Biochemist: The target is FHA domain-containing protein FhaB from Micrococcaceae, and the sequence shown may be one domain of it.
Target sequence: MKQQAHQLVVVEGPLKGTTLPLAASPILLGRAQEATLVLEDDYASGRHARLFPQGSRWFIEDLGSTNGTYLADQQLTRALPVELGVPVRIGKTVIELRA
Starting antibody Fv, heavy chain (HC) then light chain (LC): VH: DVQLQESGPSLVKPSQTLSLTCSVTGDSITKDLWSWIRKFPGNRLEYMGYVDDDGGTKYNPSLKSRISITRDTSKNQYYLDLNSVTTEDTATYYCANLVFDYWGQGTLVTVSA VL: DIVLTQSPATLSVTPGNSVSLSCRASQSISEYLHWYQQKSHESPRLLIKFADELESGIPSRFSGSGSGTDFTLSINSVETEDFGMYFCQQAYRGLKTFGGGTKLEIK

Computed backbone of the complex, before any changes:
């Protein structure tokens, strides 16, 4: 049985080691104060990307950021599901979803 | 760019199985989750269910005993089977990805003796 | 199941006037409410996501508001291409559900 994602972990960047639980609510990532995870990252936009649950997966979506959002080193052009342990890059910050 | 196209019969007799194919081009179906939706006469929409990127499924409880959604990754296609149809299953059937970025054009299936 | 109730069922309007369409959820869905337009013989088209976020490429005369159980789609200065069906859809929990739709038609 494939494990469900239960936390977001920052694996690279100024906030390395930060964890955030994945519940039912979307997670806004960016430099803006209203973000769920407020990034300390000069290369991130204010409202950069959003993680949100749909069906059996979590999806990552770029919100029109200046520098783009990258899933496994490919720039997102639409919301896509994120597998456990697959890196998502926002500026210099890299996150992963973990069980 | 991702495109979806439904195909299958336009007429099905009551008690038979309605079987439809969604052909996906422009990306691999293994990269997303894929849905079936139907629109009844009178414009009511019903979400039928999805197949996920590992082949797992989730179905509308109202259809649970009659519905099956499957896929063939080598053909980049996914399928709807709806068993034991009645005239109340007459609808336009759509395939779409889970977050509804892309939709097929829809196919009308009439259930009639 | 989360039931979405749209009103009115039909709304007749003269082009140039403004309208508001209502969607009410049977329980709180926070801001996880999307609005779609569907014209005859076409697939649904996303207009507003997460209650108030205008989708790229959608005219600014469309706007959304609300949270919890009460949501509104507003169209300022309706144009002739705006006539058709409008559906709300919840993405909060469980399988997705749609409202019954509002038909926007020329007066």
């Amino acid at each position: 049985m494939k494990q469900q994602a239960h936390q977001l972990v920052v694996v690279e960047g100024p906030l390395k080691g930060t964890t955030l639980p994945l519940a039912a609510s979307p997670i806004l990532l960016g430099r803006a104060q209203e973000a769920t995870l407020v990034l300390e990252d000069d290369y991130a936009s204010g409202r950069h990307a959003r993680l949100f649950p749909q069906g059996s997966r979590w999806f990552i979506e770029d919100l029109g950021s200046t520098n783009g959002t990258y899933l496994a080193d490919q720039q997102l052009t639409r919301a896509l599901p994120v597998e456990l342990g697959v890196p998502v890059r926002i500026g210099k910050t890299v996150i992963e979803l973990r069980a | 760019d991702v495109q979806l196209q439904e195909s299958g019969p336009s007429l099905v007799k009551p008690s038979q199985t309605l079987s439809l194919t969604c052909s996906v081009t422009g990306d691999s179906i293994t990269k997303d989750l894929w849905s079936w939706i139907r629109k009844f006469p009178g414009n009511r929409l019903e979400y039928m269910g999805y197949v996920d990127d590992d082949g797992g499924t989730k179905y509308n409880p109202s259809l649970k005993s009659r519905i099956s959604i499957t896929r063939d990754t080598s053909k980049n296609q996914y399928y709807l089977d709806l068993n034991s149809v009645t005239t109340e299953d007459t609808a336009t059937y759509y395939c779409a990805n889970l977050v509804f970025d892309y939709w097929g054009q829809g196919t009308l299936v009439t259930v009639s003796a | 199941d989360i039931v979405l109730t749209q009103s009115p069922a039909t709304l007749s309007v003269t082009p140039g006037n403004s309208v508001s369409l209502s969607c009410r959820a049977s329980q709180s869905i926070s801001e996880y409410l999307h609005w779609y337009q569907q014209k005859s013989h076409e697939s649904p088209r996303l207009l507003i996501k997460f209650a108030d976020e205008l989708e790229s490429g959608i005219p600014s005369r469309f706007s959304g508001s609300g949270s919890g159980t009460d949501f509104t789609l507003s169209i300022n200065s309706v144009e002739t291409e705006d006539f058709g069906m409008y559906f709300c859809q919840q993405a909060y929990r469980g399988l997705k559900t749609f409202g019954g739709g509002t038909k926007l038609e020329i007066k």
Structures and outcomes here are all computed, not measured: each change in binding reflects how a structure prediction model scores that variant's interface. Numbering runs sequentially along each chain.

Biochemist: Say we engineer HC D27E and D54Y into the binder. Asp27, in CDR-H1, forms a salt bridge with target Arg78. Asp54, in CDR-H2, lies against target Lys2 and pairs its charge with Lys2 and Arg57. Gain, loss, or no real change in binding?

Structural biologist: Loss, and a large one, by prediction. The starting design stays the reference. The model doesn't settle on a trustworthy placement for either new side chain, so no new contacts can be read. Tyr54 has no negative charge to offer Lys2 and Arg57, which probably hurts. Glu27 keeps its charge, so charge alone can't explain any harm there.

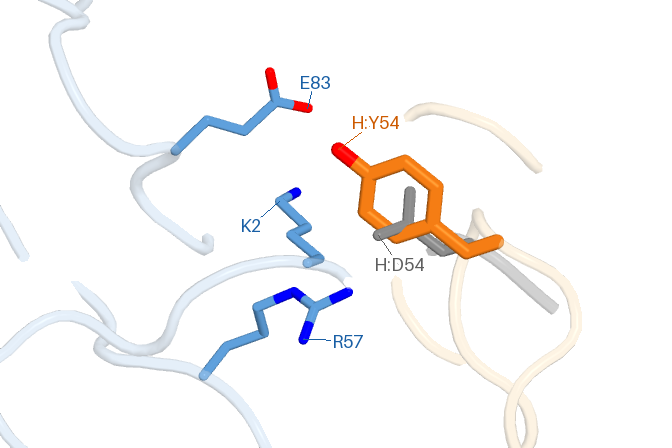
Close-up of HC D54Y laid onto the earlier pose, with the old side chain in gray, the new one in orange and target Lys2, Arg57 and Glu83 in blue. These views use one predicted model apiece and draw its polar contacts as dashes; the description keeps to bonds found in a majority of the models.

Biochemist: For binding to the target, is the variant with HC L33K and Y102Q an upgrade or a downgrade? Leu33, in CDR-H1, nestles against target Arg57, Phe59 and Pro81. Tyr102, in CDR-H3, rests on target Arg78.

Structural biologist: A downgrade, the model predicts, so the reference is unchanged. The binder docks differently: Lys33 only grazes target Arg31, Asp42, Ala44 and Ser45, and Gln102 finds no lasting partner. A likely reason is that Lys puts a positive charge where a greasy side chain had sat beside Arg57.

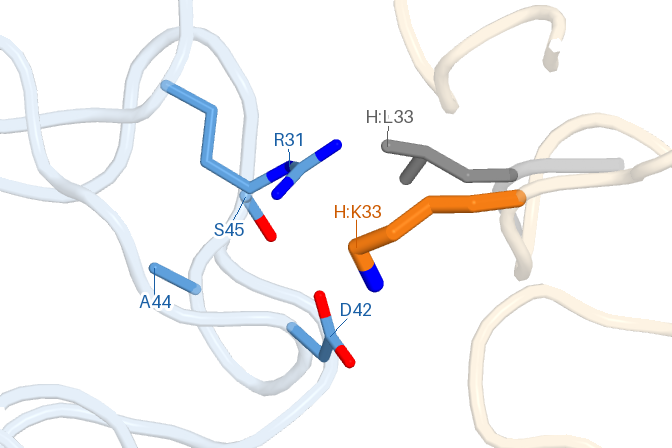
HC L33K with the old binder laid onto the new pose, near target Arg31, Asp42, Ala44 and Ser45.

Biochemist: Rate HC Y50T with LC A91H as a modification to the binder's binding. Tyr50, in CDR-H2, sits against target Gly55, and its side chain hydrogen-bonds to the backbone of Ser56. LC Ala91, in CDR-L3, uses its own backbone to hydrogen-bond target Gln54.

Structural biologist: Harmful, most likely, and strongly so. The reference holds. Neither new residue gets a reliable position in the model. His is much bulkier than Ala, so crowding near Gln54 is a plausible cause, but Thr50 also gives up an aromatic ring, and the pair can't be separated.

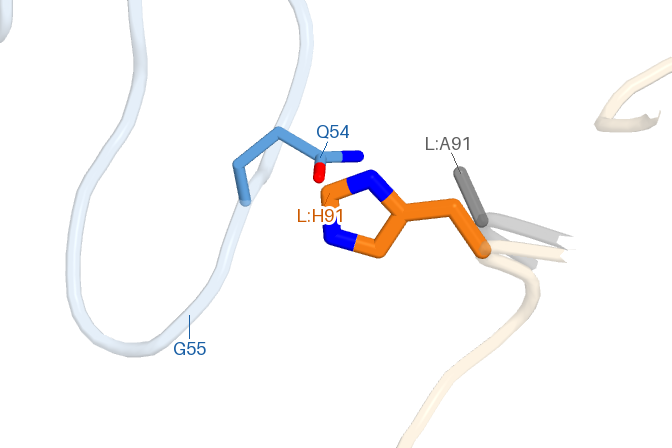
LC A91H laid onto the earlier pose, with target Gln54 and Gly55.

Biochemist: What happens to binding in the variant with HC L33D, HC V99M and LC F50D? Leu33 has the contacts we described. Val99, in CDR-H3, touches target Phe52, Gln54 and Phe59. LC Phe50, in CDR-L2, covers target Arg50 and Phe52.

Structural biologist: It likely goes down, by a wide margin, and the reference stays put. The modelled pose is too uncertain to assign contacts. Two of the three replacements put a charged Asp where a greasy side chain had met Phe52 or Phe59, which probably costs more than any attraction to the nearby arginines returns.

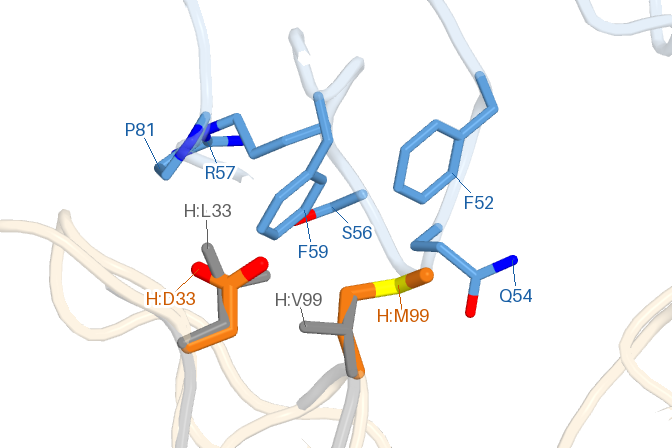
HC V99M and L33D laid onto the earlier pose, around target Phe52, Gln54, Ser56, Arg57, Phe59 and Pro81.

Biochemist: Say we engineer HC Y50H, LC Y32T and LC K96S into the binder. Tyr50 is the Gly55 and Ser56 contact. LC Tyr32, in CDR-L1, hydrogen-bonds through its side chain to the backbone of target Ala24 and leans on Pro26. LC Lys96, in CDR-L3, hydrogen-bonds to target Gln54. Gain, loss, or no real change?

Structural biologist: A gain, by prediction. All three replacements carry forward in the new reference. Oddly, the new side chains make only slight contact: His50 with Gly55, Thr32 with Pro26, Ser96 with Gln54. Elsewhere, HC Val2 now meets Arg78, HC Leu98 gains a backbone hydrogen bond to Gln54, and LC Ala91 presses on Gln54. In exchange, HC Leu33 loses Phe59, and HC Asp52 loses its bonds to Ser56 and Arg57. All three new side chains are smaller, which may let the neighbors resettle, but the contacts don't prove it.

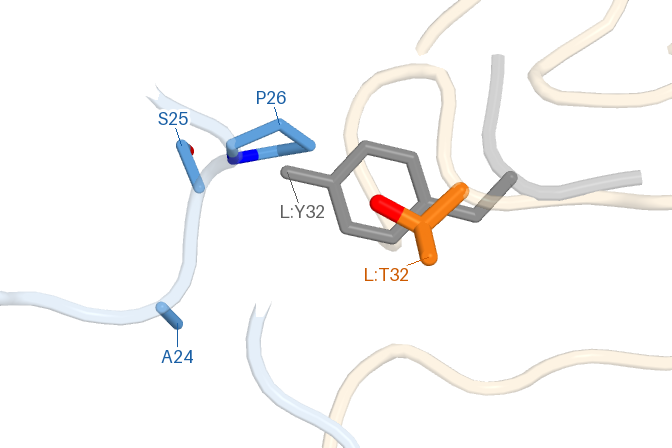
LC Y32T beside target Ala24, Ser25 and Pro26.

Biochemist: Is the variant with HC L33R and N97P an upgrade or a downgrade for binding? In the current reference, Leu33 touches target Arg57 and Pro81. Asn97, in CDR-H3, has only slight contact with Arg78.

Structural biologist: A steep downgrade, as modelled, and the reference is kept. No dependable pose emerges for either residue. Arg33 would bring positive charge up to Arg57, a likely source of repulsion, though Pro97 could also disturb its loop.

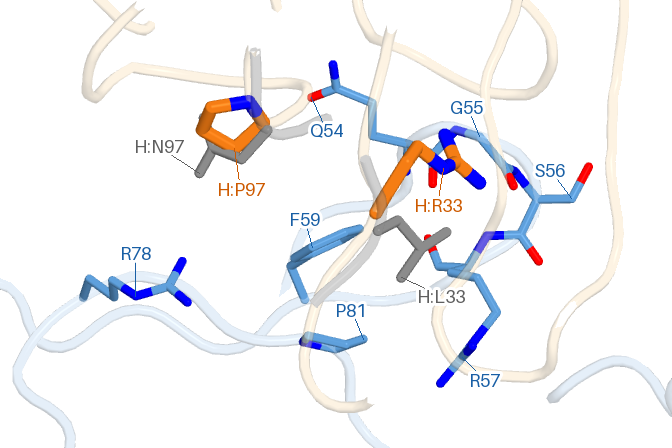
HC L33R and N97P laid onto the earlier pose, among target Gln54, Gly55, Ser56, Arg57, Phe59, Arg78 and Pro81.

Biochemist: Rate HC K58F with LC F50Y and LC A91L. Lys58, in CDR-H2, hydrogen-bonds to target Ser56. LC Phe50 now covers target Pro26, Arg50 and Phe52, and LC Ala91 sits against Gln54.

Structural biologist: Harmful, most likely, so the reference doesn't move. Phe58 has no stable contact. Tyr50 keeps Pro26 and Arg50 but lets go of Phe52, while Leu91 still meets Gln54. HC Asp54 gains contact with Lys2, evidently not enough to compensate. The lost touches at Ser56 and Phe52 may contribute, but nothing here divides the blame.

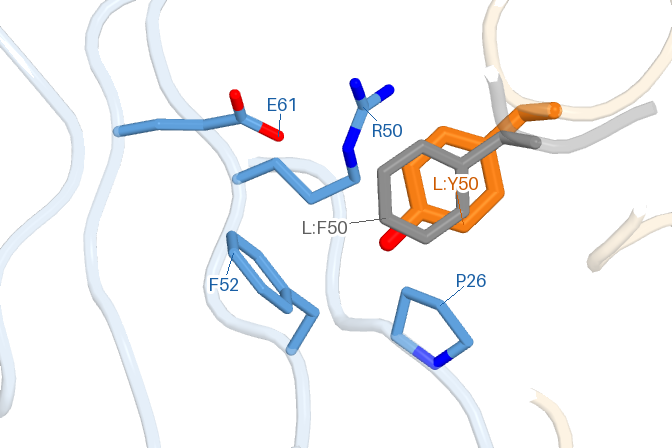
LC F50Y near target Pro26, Arg50, Phe52 and Glu61.

Biochemist: What happens to binding with HC W34Q and LC F50E? Trp34, in CDR-H1, just brushes target Arg78. LC Phe50 still covers Pro26, Arg50 and Phe52.

Structural biologist: It likely drops sharply, leaving the reference as it is. The prediction gives no firm placement for either newcomer. Glu could attract Arg50, but a charged group is a poor substitute for Phe against Pro26 and Phe52, which probably matters more.

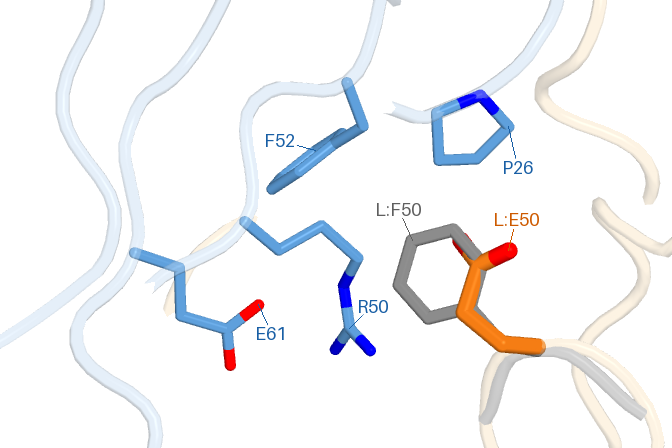
LC F50E laid onto the earlier pose, near target Pro26, Arg50, Phe52 and Glu61.

Biochemist: Say we engineer HC L33R, F100W and Y102R into the binder. Leu33 touches Arg57 and Pro81, Phe100 in CDR-H3 has no steady target contact, and Tyr102 rests on Arg78. Gain, loss, or no real change?

Structural biologist: Loss, predicted to be large. The reference survives this round too. The new contacts can't be read with any confidence. Two added arginines would face target Arg57 and Arg78, so like-charge repulsion is the plainest suspect, with the part played by Trp100 unknown.

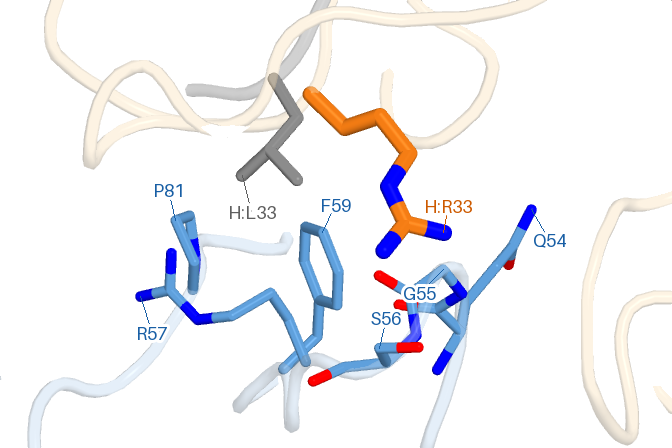
HC L33R laid onto the earlier pose, among target Gln54, Gly55, Ser56, Arg57, Phe59 and Pro81.

Biochemist: Is the variant with HC L98V and F100I an upgrade or a downgrade? Both sit in CDR-H3. Leu98 hydrogen-bonds Gln54 through its backbone and lies against Gln54 and Phe59. Phe100 still has no steady contact.

Structural biologist: An upgrade, the model predicts. Both replacements join the earlier three in the new reference. Val98 keeps the backbone hydrogen bond and its hold on Gln54 but no longer reaches Phe59. Ile100 remains without steady contact, and HC His50 now sits more firmly against Gly55. That one added contact hardly accounts for the gain, and the two replacements can't be told apart.

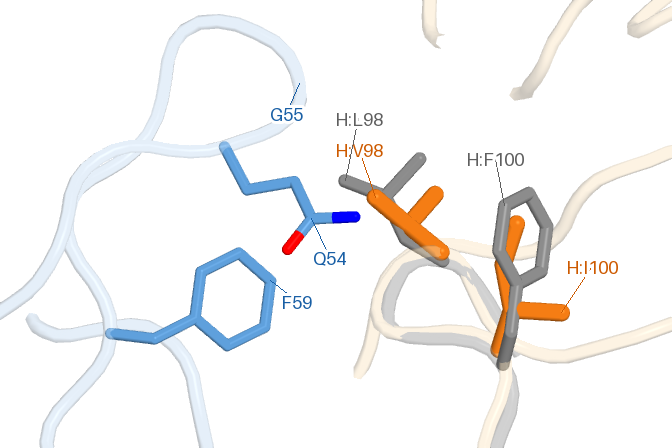
HC L98V and F100I with target Gln54, Gly55 and Phe59.

Biochemist: Rate HC D32N with LC E53K and LC Y92E. Asp32, in CDR-H1, forms a salt bridge with target Arg78 and touches Leu80. LC Glu53, in CDR-L2, pairs with target Arg47 and Arg50. LC Tyr92, in CDR-L3, rests on target Ala24.

Structural biologist: Harmful, most likely, and severely. The reference remains. None of the three has a settled position. Asn32 removes a negative charge facing Arg78, and Lys53 turns attraction to two arginines into repulsion, so lost charge pairing is the probable cause.

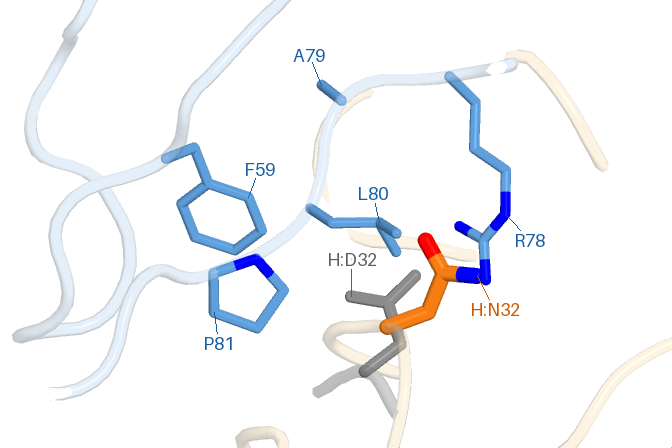
HC D32N laid onto the earlier pose, near target Phe59, Arg78, Ala79, Leu80 and Pro81.

Biochemist: What happens to binding with HC V98L and LC Y92L? The first restores the starting residue at a position that now hydrogen-bonds Gln54 through its backbone and lies against it. LC Tyr92 is the Ala24 contact.

Structural biologist: It likely falls a long way, and the reference keeps Val98 and Tyr92. Leu98 merely skims Gln54, without the hydrogen bond. LC Leu92 holds Ala24 and adds Pro53, but HC His50 loses Gly55. The looser grip around Gln54 and Gly55 may explain the drop.

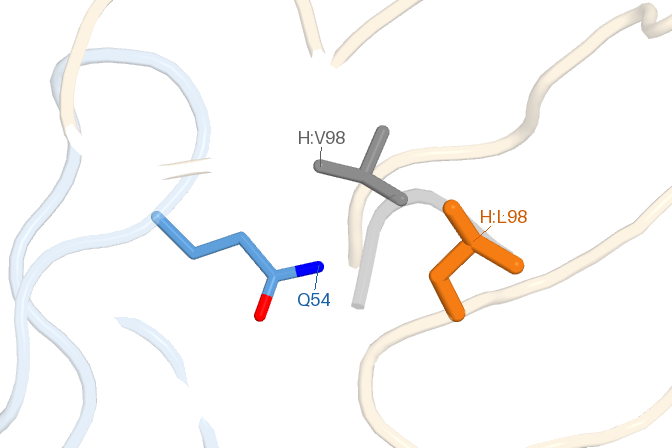
HC V98L with the old binder laid onto the new pose, at target Gln54.

Biochemist: Say we engineer HC V99A and LC F50Y into the binder. Val99 currently touches target Phe52 and Phe59, and LC Phe50 covers Pro26, Arg50 and Phe52. Gain, loss, or no real change?

Structural biologist: Loss, and a heavy one in the model's view, so the reference stands. LC Tyr50 keeps all three of its partners. Ala99 has only a faint touch on Gln54 and misses both phenylalanines. Ala is probably too small to fill that greasy spot, although Tyr50 isn't cleared.

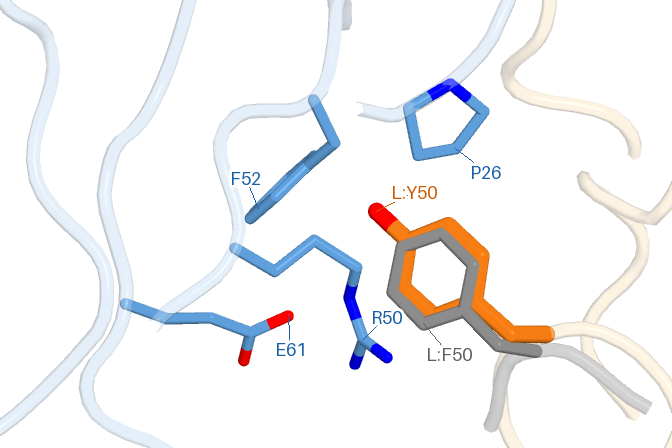
LC F50Y near target Pro26, Arg50, Phe52 and Glu61.

Biochemist: Is the variant with HC L33I and D53S an upgrade or a downgrade? Leu33 is back against Arg57, Phe59 and Pro81. Asp53, in CDR-H2, forms a salt bridge with Arg57 but sits near the like charge of target Glu83.

Structural biologist: A downgrade, by prediction, with the reference retained. Ile33 keeps Arg57 and Phe59 but not Pro81. Ser53 swaps the salt bridge for a hydrogen bond to Arg57, and HC Val98 no longer presses on Gln54. Giving up the charge attraction to Arg57 likely outweighs relief from Glu83.

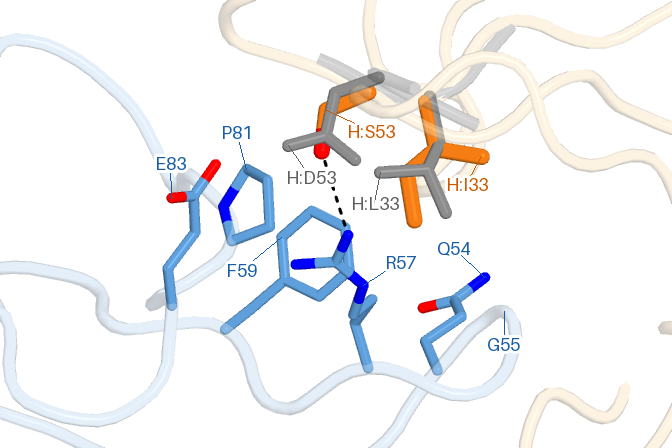
HC L33I and D53S among target Gln54, Gly55, Arg57, Phe59, Pro81 and Glu83.

Biochemist: Rate HC L33I and V98L with LC T32Y. The last two restore starting residues. Leu33 and Val98 have their usual contacts, and LC Thr32 only grazes Pro26.

Structural biologist: Harmful, most likely, and by a lot. The reference is untouched. Yet Ile33 keeps every partner, Leu98 keeps its backbone bond and adds Phe59, and Tyr32 regains Ala24 while touching Pro26 and Pro53. HC Asp52 even pairs with Lys2. The losses lie elsewhere: HC Val2 from Arg78, HC His50 from Gly55, and LC Glu53 from Arg47. On balance, the contacts don't explain so large a fall.

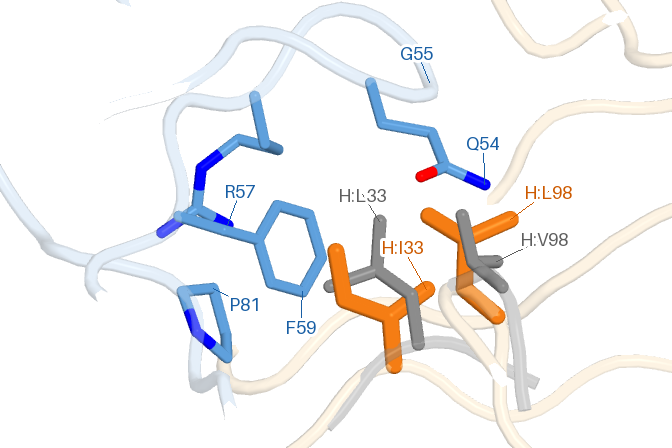
HC L33I and V98L among target Gln54, Gly55, Arg57, Phe59 and Pro81.

Biochemist: What happens to binding with LC S30R and F50H? Ser30, in CDR-L1, has slight contact with target Ser25. Phe50 covers Pro26, Arg50 and Phe52.

Structural biologist: It likely goes down, and the reference carries on. Arg30 hydrogen-bonds Ser25 and lies against it. His50 hydrogen-bonds Arg50 and still meets Phe52, but loses Pro26. LC Lys49 is also no longer crowded by Arg50's like charge. His is more polar than Phe, which may suit this greasy patch less well.

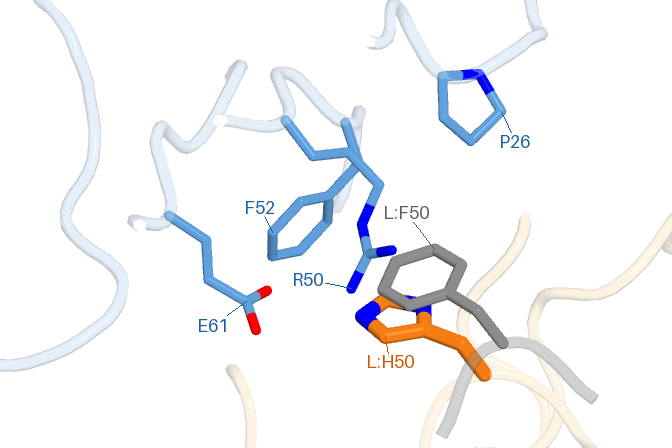
LC F50H near target Pro26, Arg50, Phe52 and Glu61.

Biochemist: Say we engineer HC L33Y and K58R into the binder. Leu33 touches Arg57, Phe59 and Pro81, while Lys58 only brushes Ser56. Gain, loss, or no real change?

Structural biologist: Loss, again predicted to be large, so the reference stays. Tyr33 keeps all three partners and adds a hydrogen bond to Arg57, and Arg58 hydrogen-bonds Ser56. The listed contacts look better, not worse, so they leave the result unexplained.

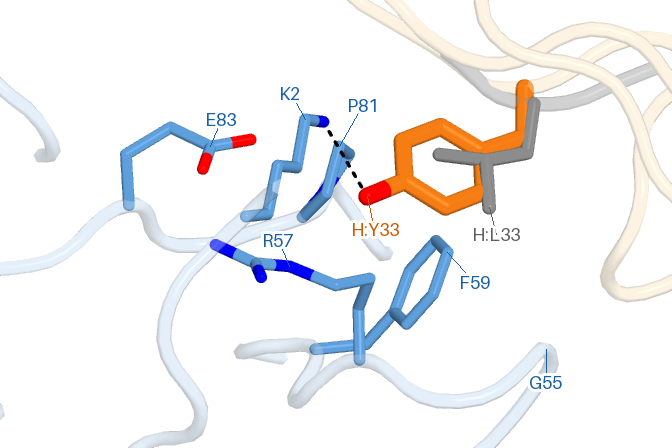
HC L33Y among target Lys2, Gly55, Arg57, Phe59, Pro81 and Glu83.

Biochemist: Which design finishes best, then?

Structural biologist: The reference with HC Y50H, L98V and F100I plus LC Y32T and K96S. It is predicted to be far better than the start, with moderate confidence in its interface.
Final design, HC then LC: VH: DVQLQESGPSLVKPSQTLSLTCSVTGDSITKDLWSWIRKFPGNRLEYMGHVDDDGGTKYNPSLKSRISITRDTSKNQYYLDLNSVTTEDTATYYCANVVIDYWGQGTLVTVSA VL: DIVLTQSPATLSVTPGNSVSLSCRASQSISETLHWYQQKSHESPRLLIKFADELESGIPSRFSGSGSGTDFTLSINSVETEDFGMYFCQQAYRGLSTFGGGTKLEIK

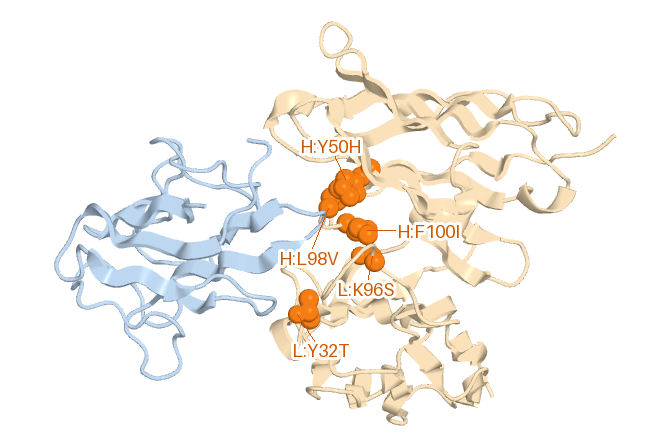
The whole final complex, with the target in pale blue, the binder in pale orange and the side chains that differ from the start as orange spheres.

Biochemist: What does this target want from a binder?

Structural biologist: The predictions favor a greasy center ringed by charge pairs. HC Leu33 and Val99 and LC Phe50 cover Phe52, Phe59, Pro26 and Pro81. Every replacement tried at those three positions lands in a losing round, whether charged, polar or simply a different size. HC Val98 holds Gln54, and both returns to Leu lose, though always in company.

Around that center, the target's Lys2, Arg47, Arg50, Arg57 and Arg78 call for acids: HC Asp27, Asp32, Asp53 and Asp54, and LC Glu53. LC Lys49 answers the target's one useful acid, Glu61. HC Tyr102 is worth keeping on Arg78, and LC Ala91 should stay small beside Gln54.

Biochemist: And what should a designer avoid?

Structural biologist: Positive charge facing those arginines, charge of either sign in the greasy center, and trading away the acids. Extra contacts aren't a reliable guide either, since some variants gain them and still score worse. Every round combines replacements, so each of these lessons is a lean, not a proof.